Q: The target is the reductase component of 4-hydroxyphenylacetate 3-monooxygenase from Thermaceae: MKEAFKEALARFASGVTVVAARLGEEERGMTATAFMSLSLEPPLVALAVSERAKLLPVLEGAGAFTVSLLREGQEAVSEHFAGRPKEGIALEEGRVKGALAVLRCRLHALYPGGDHRIVVGLVEEVELGEEGPPLVYFQRGYRRLVWPS

The starting design is a 93-residue minibinder: SGMTAEELEARKDEVRQALGEALIAYEKVEEDDPGIRRRLRALMAEMRELLRELEEAAKDDPEFAEQVALLRNNAEHTFGRVEDRIAELAAAQ

Predicted structure:
């Protein structure tokens, strides 16, 4: 069951995000693929954060966080915030510089979800970056989106 | 207390931030720190009192009551994380 479940999930292609929060001097970013739009009115997003993630107490205490939607070419950023450090990568103004888009959220709700917490954010600000292809994650690897036109 | 709903909300936000900062500090220690633990318990107690006051203020306002129920739910998850850390450090002693 567990192995088949993981394989099925690996077949679900997704974009890649970096979720970030700051509380006092503590700032954390975390790569996340378990992200979804939730509501248009009010504008809500949802994501799953491990109960053991160091981001979680920072996000909870701050009551605010950002979601940076990564673009093609930002694989090193994704690896860095997934716990595989890369040189020269840091959050700037609380988010990933050069992302496809940034959502600035106020914490709306937290719900239990097994070994993860369901984090719901109310989107208060949207920053659109340059247009371009997204960073795609599929079958445990980064993939290129074919852009026929 | 005598605080308005707006004043209760503002104080709740202050306590939430302080609780987060204390919890982050407590997660970094290798052994129990009674000072941080006592501060966490005091902040949780204050949050519980603020929630009770907000619940009373929302008694006859279903929309406000729903918002306060969400605040209670969020706070109880944070309390659980604090208690788990306390237990973890106690087991390590």
């Amino acid at each position: 069951m567990k192995e088949a479940f993981k394989e099925a999930l690996a077949r679900f292609a997704s974009g890649v995000t970096v979720v970030a929060a700051r509380l006092g001097e503590e700032e954390r970013g975390m790569t996340a693929t378990a992200f979804m739009s939730l509501s248009l009115e009010p504008p809500l997003v949802a994501l799953a954060v491990s109960e053991r993630a160091k981001l979680l107490p920072v996000l909870e205490g701050a009551g605010a966080f950002t979601v940076s939607l990564l673009r093609e070419g930002q694989e090193a950023v994704s690896e860095h915030f997934a716990g595989r450090p890369k040189e020269g990568i840091a959050l700037e103004e609380g988010r990933v510089k050069g992302a496809l888009a940034v959502l600035r959220c106020r914490l709306h709700a937290l719900y239990p979800g097994g070994d993860h917490r369901i984090v719901v954010g109310l989107v208060e600000e949207v920053e659109l970056g340059e247009e371009g292809p997204p960073l795609v994650y599929f079958q445990r690897g980064y993939r290129r989106l074919v852009w026929p036109s | 207390s005598g605080m308005t709903a707006e004043e209760l909300e503002a104080r709740k936000d202050e306590v939430r931030q302080a609780l987060g900062e204390a919890l982050i500090a407590y997660e970094k220690v290798e052994e129990d720190d009674p000072g941080i633990r006592r501060r966490l318990r005091a902040l949780m107690a204050e949050m519980r009192e603020l929630l009770r006051e907000l619940e009373e203020a929302a008694k006859d306002d279903p929309e406000f009551a729903e918002q306060v129920a969400l605040l209670r739910n969020n706070a109880e998850h944070t309390f659980g994380r604090v208690e788990d850390r306390i237990a973890e450090l106690a087991a390590a002693q």

Where do they meet?

A: Binder helix 1 lies against target L23, E26 and the helical stretch from P57 to A62. Helix 3 reaches target E51, P57, E60 and the strands carrying L110 and R117. All structures and binding changes here are computed, not measured.

Q: The opening round swaps I to L at position 24, in helix 1, where isoleucine rests against target E26 and V58. What happens to binding?

A: It probably deteriorates sharply, and no reliable pose emerges. The two side chains are the same size, so shape seems to matter.

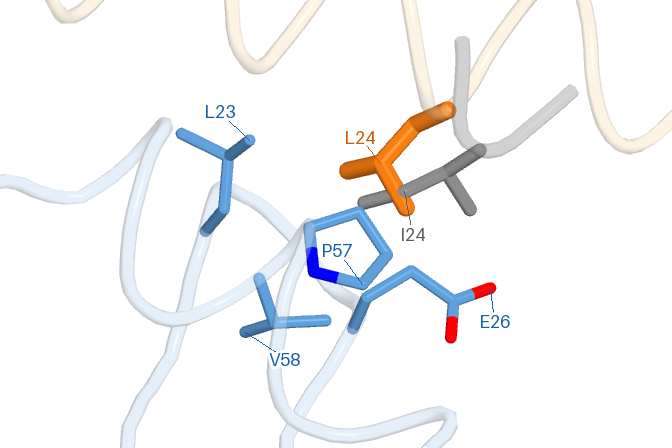
I to L at position 24, with the old side chain gray, the new one orange, and target L23, E26, P57 and V58 blue. The close-ups each come from a single predicted structure, whose polar contacts are dashed; some don't hold up in repeat predictions, and the text doesn't count them.

Q: Take L to W at position 23, I to F at 24 and K to N at 28. Binder L23 grazes target P57, I24 meets E26 and V58, and K28 forms a salt bridge with E26. Does this reduce binding?

A: Yes, the predicted loss is large, with no credible pose. The rings may crowd the interface, and asparagine lacks the charge for a salt bridge.

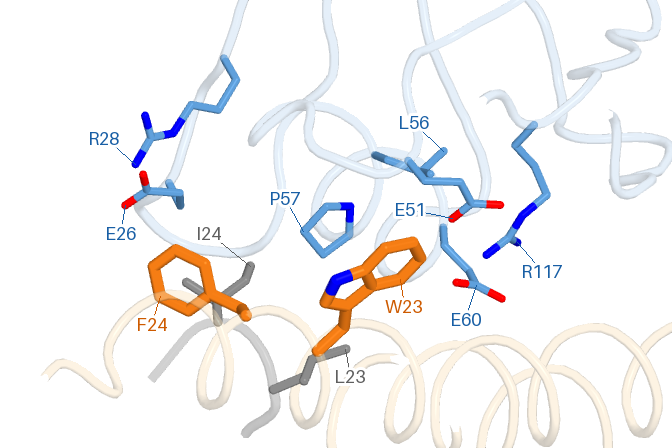
I to F at position 24 and L to W at 23, with target E26, L56 and P57.

Q: Would you expect R to H at position 16, L to V at 70 and N to R at 74 to help? Binder R16 hydrogen-bonds to the target backbone at G61 and A62. In helix 3, L70 brushes target H108, A109 and Y111, and N74 bonds to the L110 backbone.

A: No, they should greatly hinder engagement, and the binder's placement becomes uncertain. Backbone hydrogen bonds need precise reach, which the swaps at 16 and 74 may spoil.

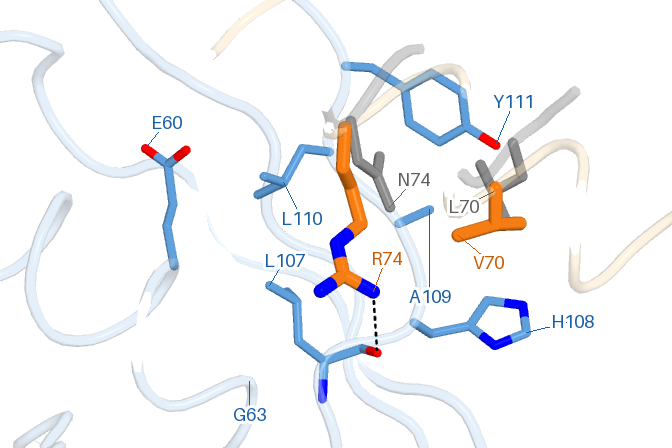
N to R at position 74 and L to V at 70, with target H108, A109, L110 and Y111.

Q: Is I to V at position 24, against target E26 and V58, likely to strengthen binding?

A: No, it is probably neutral, so isoleucine stays. Valine keeps target E26 but loses V58. Binder E88 gains a salt bridge to target R52, while R16 loses its bond to G61. Valine, like isoleucine, branches next to the backbone, which may be why it fares better than leucine.

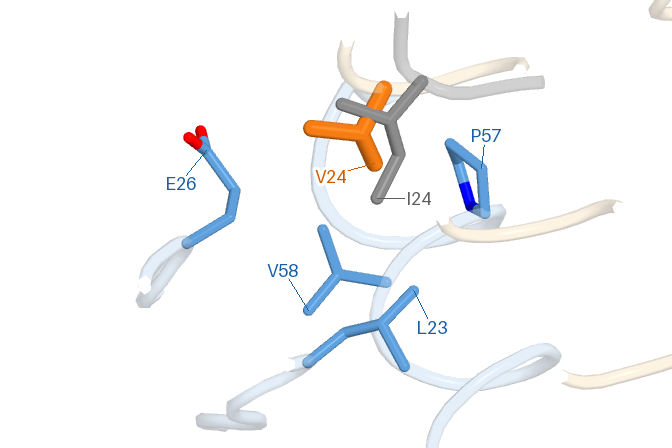
I to V at position 24, with target L23, E26, P57 and V58.

Q: What happens with L to M at position 23 and H to V at 77? The leucine skims target P57, and the histidine, in helix 3, leans on target P112 and R117.

A: Binding probably deteriorates. M23 settles against target P57, but V77 hardly reaches E51 and R117. Binder R81 trades its A53 bond and P57 contact for packing on E51, and R16 loses its G61 bond. Valine may be too short here.

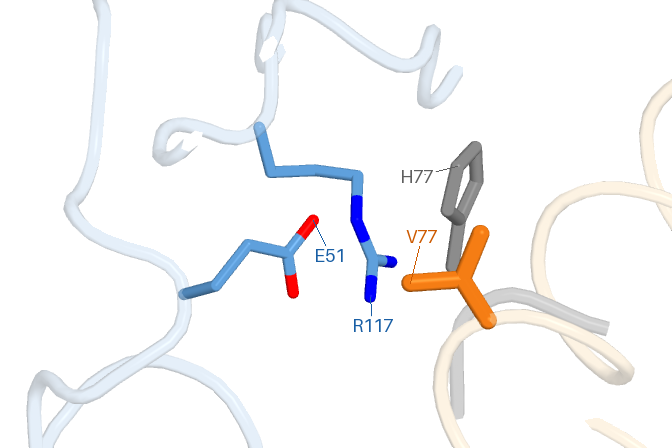
H to V at position 77, with target E51 and R117 and the old binder laid onto the new pose.

Q: Binder R81, in helix 3, bonds to the target backbone at E51 and A53 and touches P57. Does R to D at position 81 reduce binding?

A: Yes, it is predicted to, leaving no dependable pose. Aspartate is short and negative, probably a poor match for target E51 and E60 nearby.

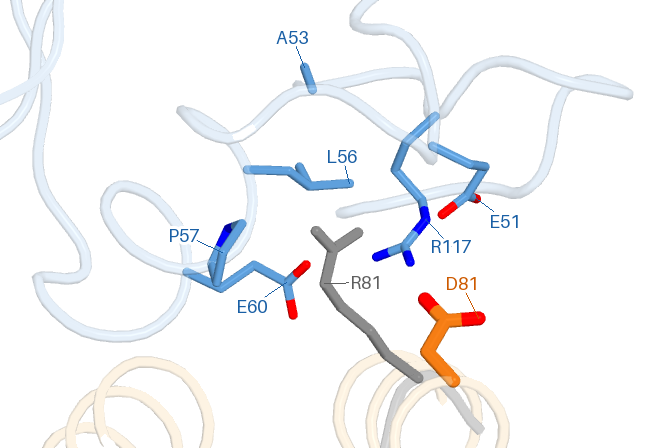
R to D at position 81, laid onto the earlier pose, with target E51, A53, P57 and E60.

Q: Would E to P at position 21 and L to P at 23 help? Binder E21 lies against target L23, and the binder's own L23 grazes P57.

A: No, they should hinder engagement severely. No convincing complex appears, plausibly because prolines break the backbone hydrogen bonding of helix 1.

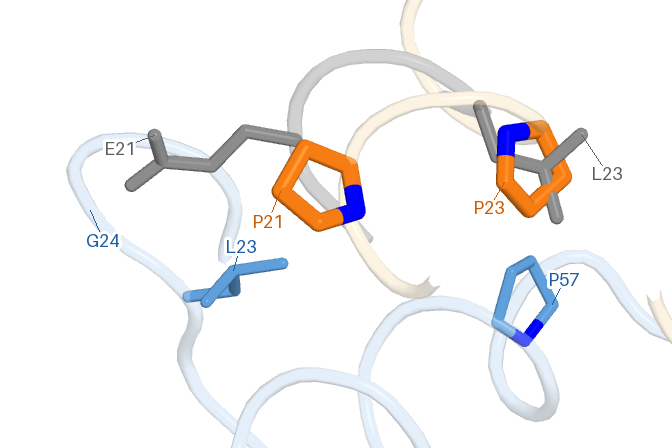
E to P at position 21 and L to P at 23, with target L23, G24 and P57.

Q: Are E to L at position 21 and T to K at 78 likely to strengthen binding? E21 touches target L23, and T78, in helix 3, hydrogen-bonds to target E60.

A: No, they probably weaken it greatly. Lysine could in principle pair with E60 but may be too long. Without a trustworthy pose, the cause stays open.

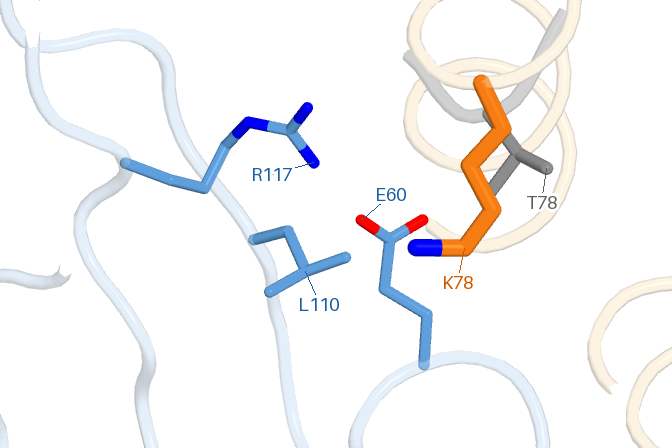
T to K at position 78, laid onto the earlier pose, with target E60, L110 and R117.

Q: What about R to H at position 16, L to I at 23 and I to D at 24? The originals meet target G61 and A62, P57, and E26 and V58, respectively.

A: Binding probably falls steeply, with no settled pose. Aspartate would put a negative charge beside target E26, and histidine lacks arginine's reach.

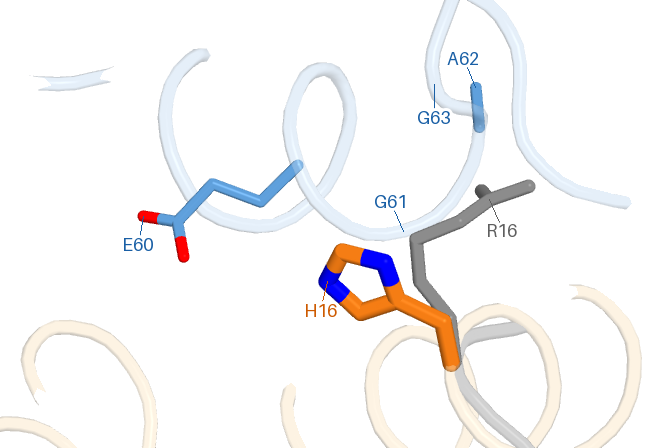
R to H at position 16, laid onto the earlier pose, with target G61 and A62.

Q: Do Q to R at position 17 and E to R at 31 reduce binding? Q17 rests on target L23, while E31, in a binder loop, has no lasting contact.

A: No, predicted binding rises greatly, making this the best design so far. R17 still rests on target L23, and R31 stays free. Binder H77 gains bonds to target E51 and E60, while R81 loses its A53 bond. Added positive charge may suit the site's glutamates, but neither swap can be credited alone.

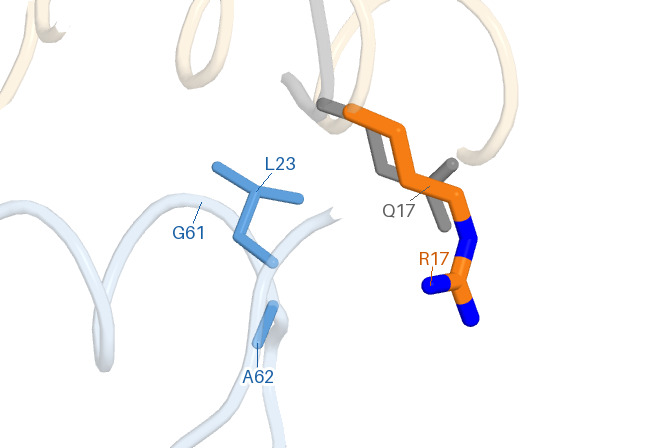
Q to R at position 17, with target L23, G61 and A62.

Q: On that design, would E to L at position 21, Q to R at 67 and T to I at 78 help? E21 touches target L23, Q67 in helix 3 has no steady partner, and T78 bonds to target E60.

A: Yes, they should help, and all carry forward. L21 packs against target L23 and I78 against E60, while R67 stays free. Binder H77 shifts from target E51 and E60 to L110 and Y111, and N74 gains A109. Better nonpolar packing is a plausible reason. This also hints that lysine at 78 explains the earlier setback with L21.

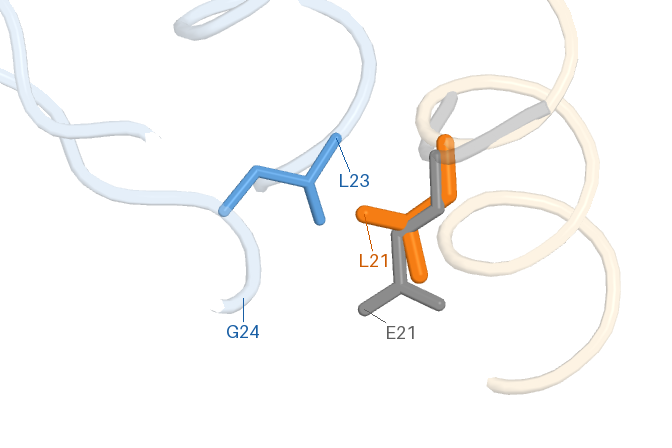
E to L at position 21, with target L23 and G24.

Q: Is E to L at position 27, where helix 1 meets target P57, likely to strengthen binding?

A: Yes, likely, and this becomes the best design so far. L27 keeps that contact, though binder H77 loses target Y111. Leucine presumably suits proline's nonpolar ring better than glutamate does.

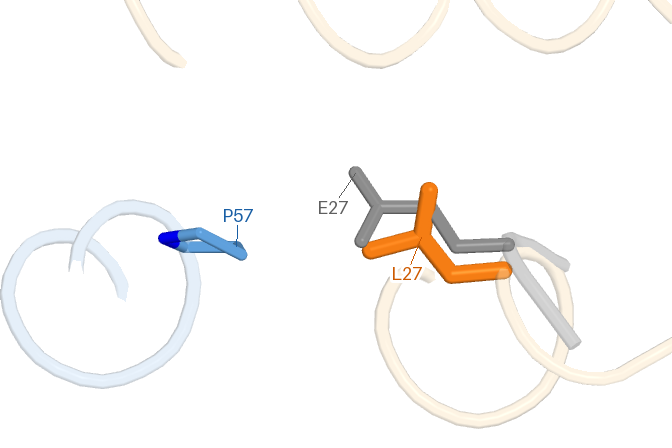
E to L at position 27, with target P57.

Q: Binder I24 now touches target L23, E26 and V58. What happens with I to L at position 24 in this round?

A: Binding probably deteriorates sharply again. Leucine keeps those partners and adds target P57, while binder R81 loses L56. The contacts hardly explain so large a drop, though it fits a preference for branching next to the backbone.

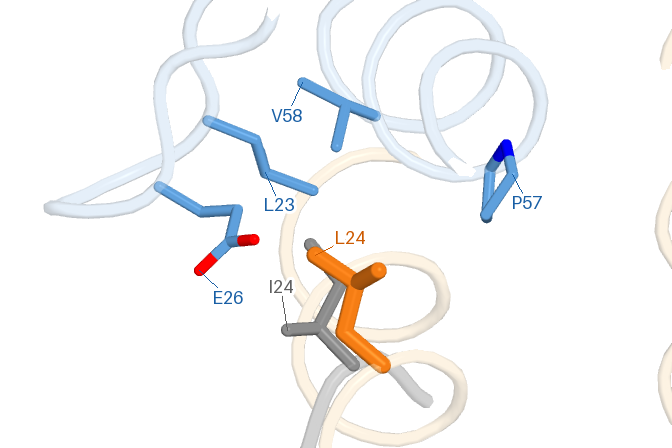
I to L at position 24, with target L23, E26, P57 and V58.

Q: Do L to K at position 21 and R to Q at 81 reduce binding? L21 touches target L23, and R81 now forms salt bridges with target E51 and E60 while lying across L56 and P57.

A: Yes, a large reduction is predicted. K21 still meets target L23, Q81 has only a hydrogen bond to E60, and binder L70 loses H108. The missing salt bridges probably contribute.

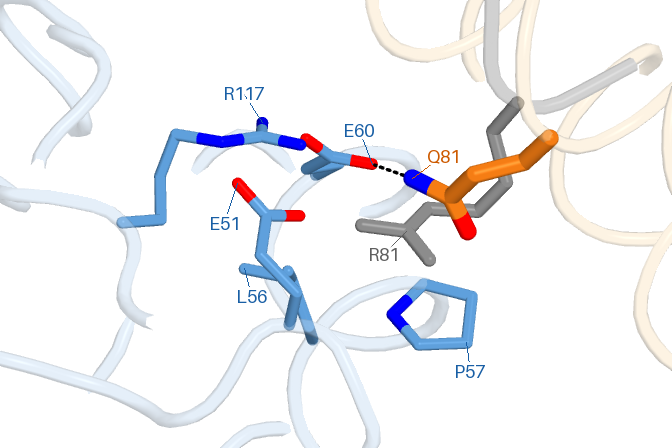
R to Q at position 81, with target E51, L56, P57 and E60.

Q: Would L to K at position 23 and H to W at 77 help? The leucine brushes target P57, and H77 bonds to target R117 and the L110 backbone.

A: No, they should hinder engagement badly, and no clear pose remains. Tryptophan may be too bulky to reproduce histidine's bonds, though lysine could share the blame.

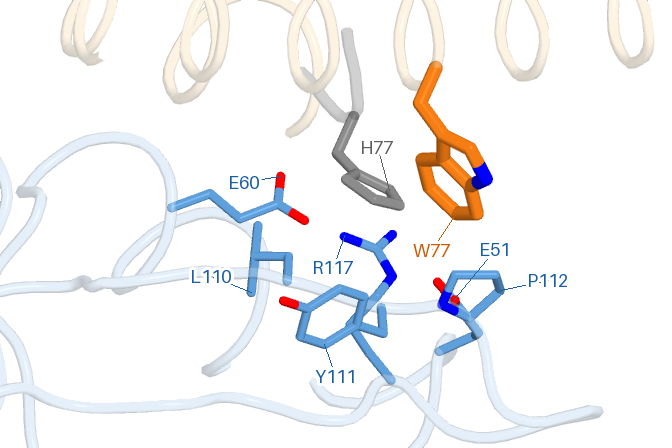
H to W at position 77, with target L110, P112 and R117.

Q: Is R to M at position 16 likely to strengthen binding? The arginine bonds to the target backbone at G61 and A62.

A: No, it probably weakens it greatly. M16 only skims target E60 and G61, and binder N74 loses a bond to the H108 backbone. Methionine's side chain cannot donate hydrogen bonds, so this lone swap suggests that arginine's bonds matter.

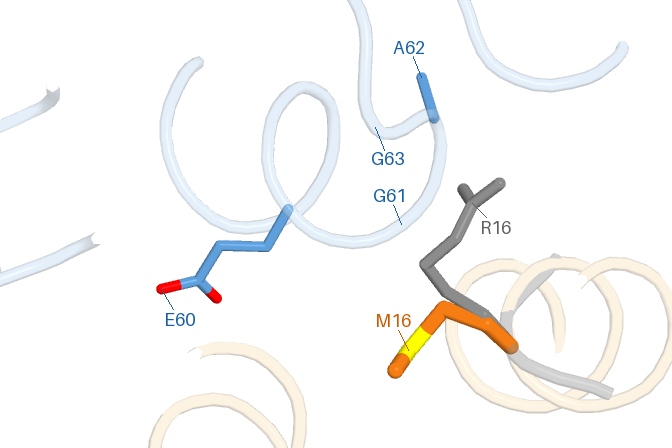
R to M at position 16, with target E60, G61 and A62.

Q: What happens with R to I at position 17, K to I at 28 and N to Q at 74? R17 touches target L23, K28 pairs with E26, and N74 bonds to the target backbone at H108 and L110.

A: Binding probably drops steeply, and the pose is unresolved. Isoleucine cannot form the salt bridge, and glutamine may overreach the strand.

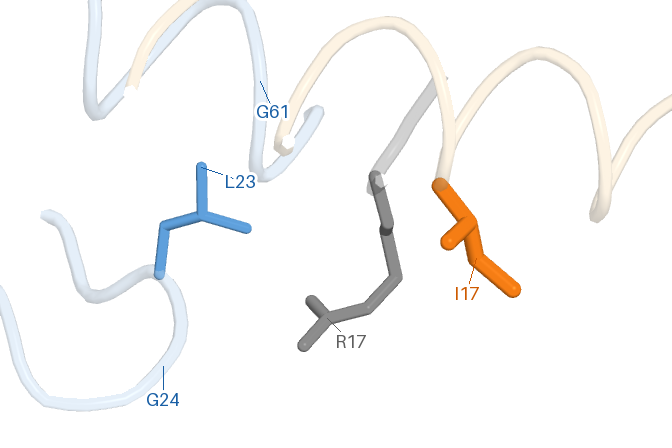
R to I at position 17, laid onto the earlier pose, with target L23, G24 and G61.

Q: Do R to T at position 16, L to I at 21 and L to K at 27 reduce binding? The originals meet target G61 and A62, L23, and P57, respectively.

A: Yes, the expected loss is large, with no reliable placement. Threonine probably cannot reach the target backbone, and lysine would bring charge back beside P57.

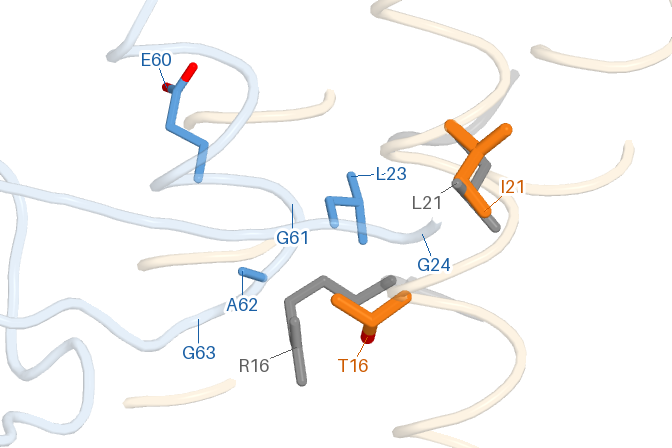
R to T at position 16 and L to I at 21, with target L23, G61 and A62.

Q: Which design comes out best?

A: The one with Q to R at position 17, E to L at 21 and 27, E to R at 31, Q to R at 67 and T to I at 78. It is predicted to bind far better than the start: SGMTAEELEARKDEVRRALGLALIAYLKVERDDPGIRRRLRALMAEMRELLRELEEAAKDDPEFAERVALLRNNAEHIFGRVEDRIAELAAAQ

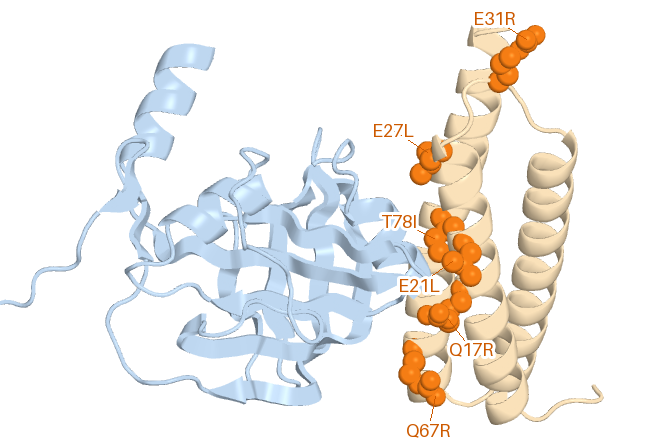
The final complex, with the target pale blue, the binder pale orange and the changed side chains as orange spheres.

Q: What does this target want from a binder?

A: On helix 1, the predictions favor arginine at 16 for the target backbone at G61 and A62, isoleucine or valine at 24, and leucine at 27 against target P57. On helix 3, they favor arginine at 81, near target E51 and E60.

Support for the rest comes only from combined swaps: binder R17 and L21 over target L23, K28 paired with E26, N74 and H77 bonding to the L110 strand, and I78 against E60. The predictions argue against leucine at 24, losing either arginine at 16 or 81, and, less directly, helix prolines or bulkier rings at 24 and 77.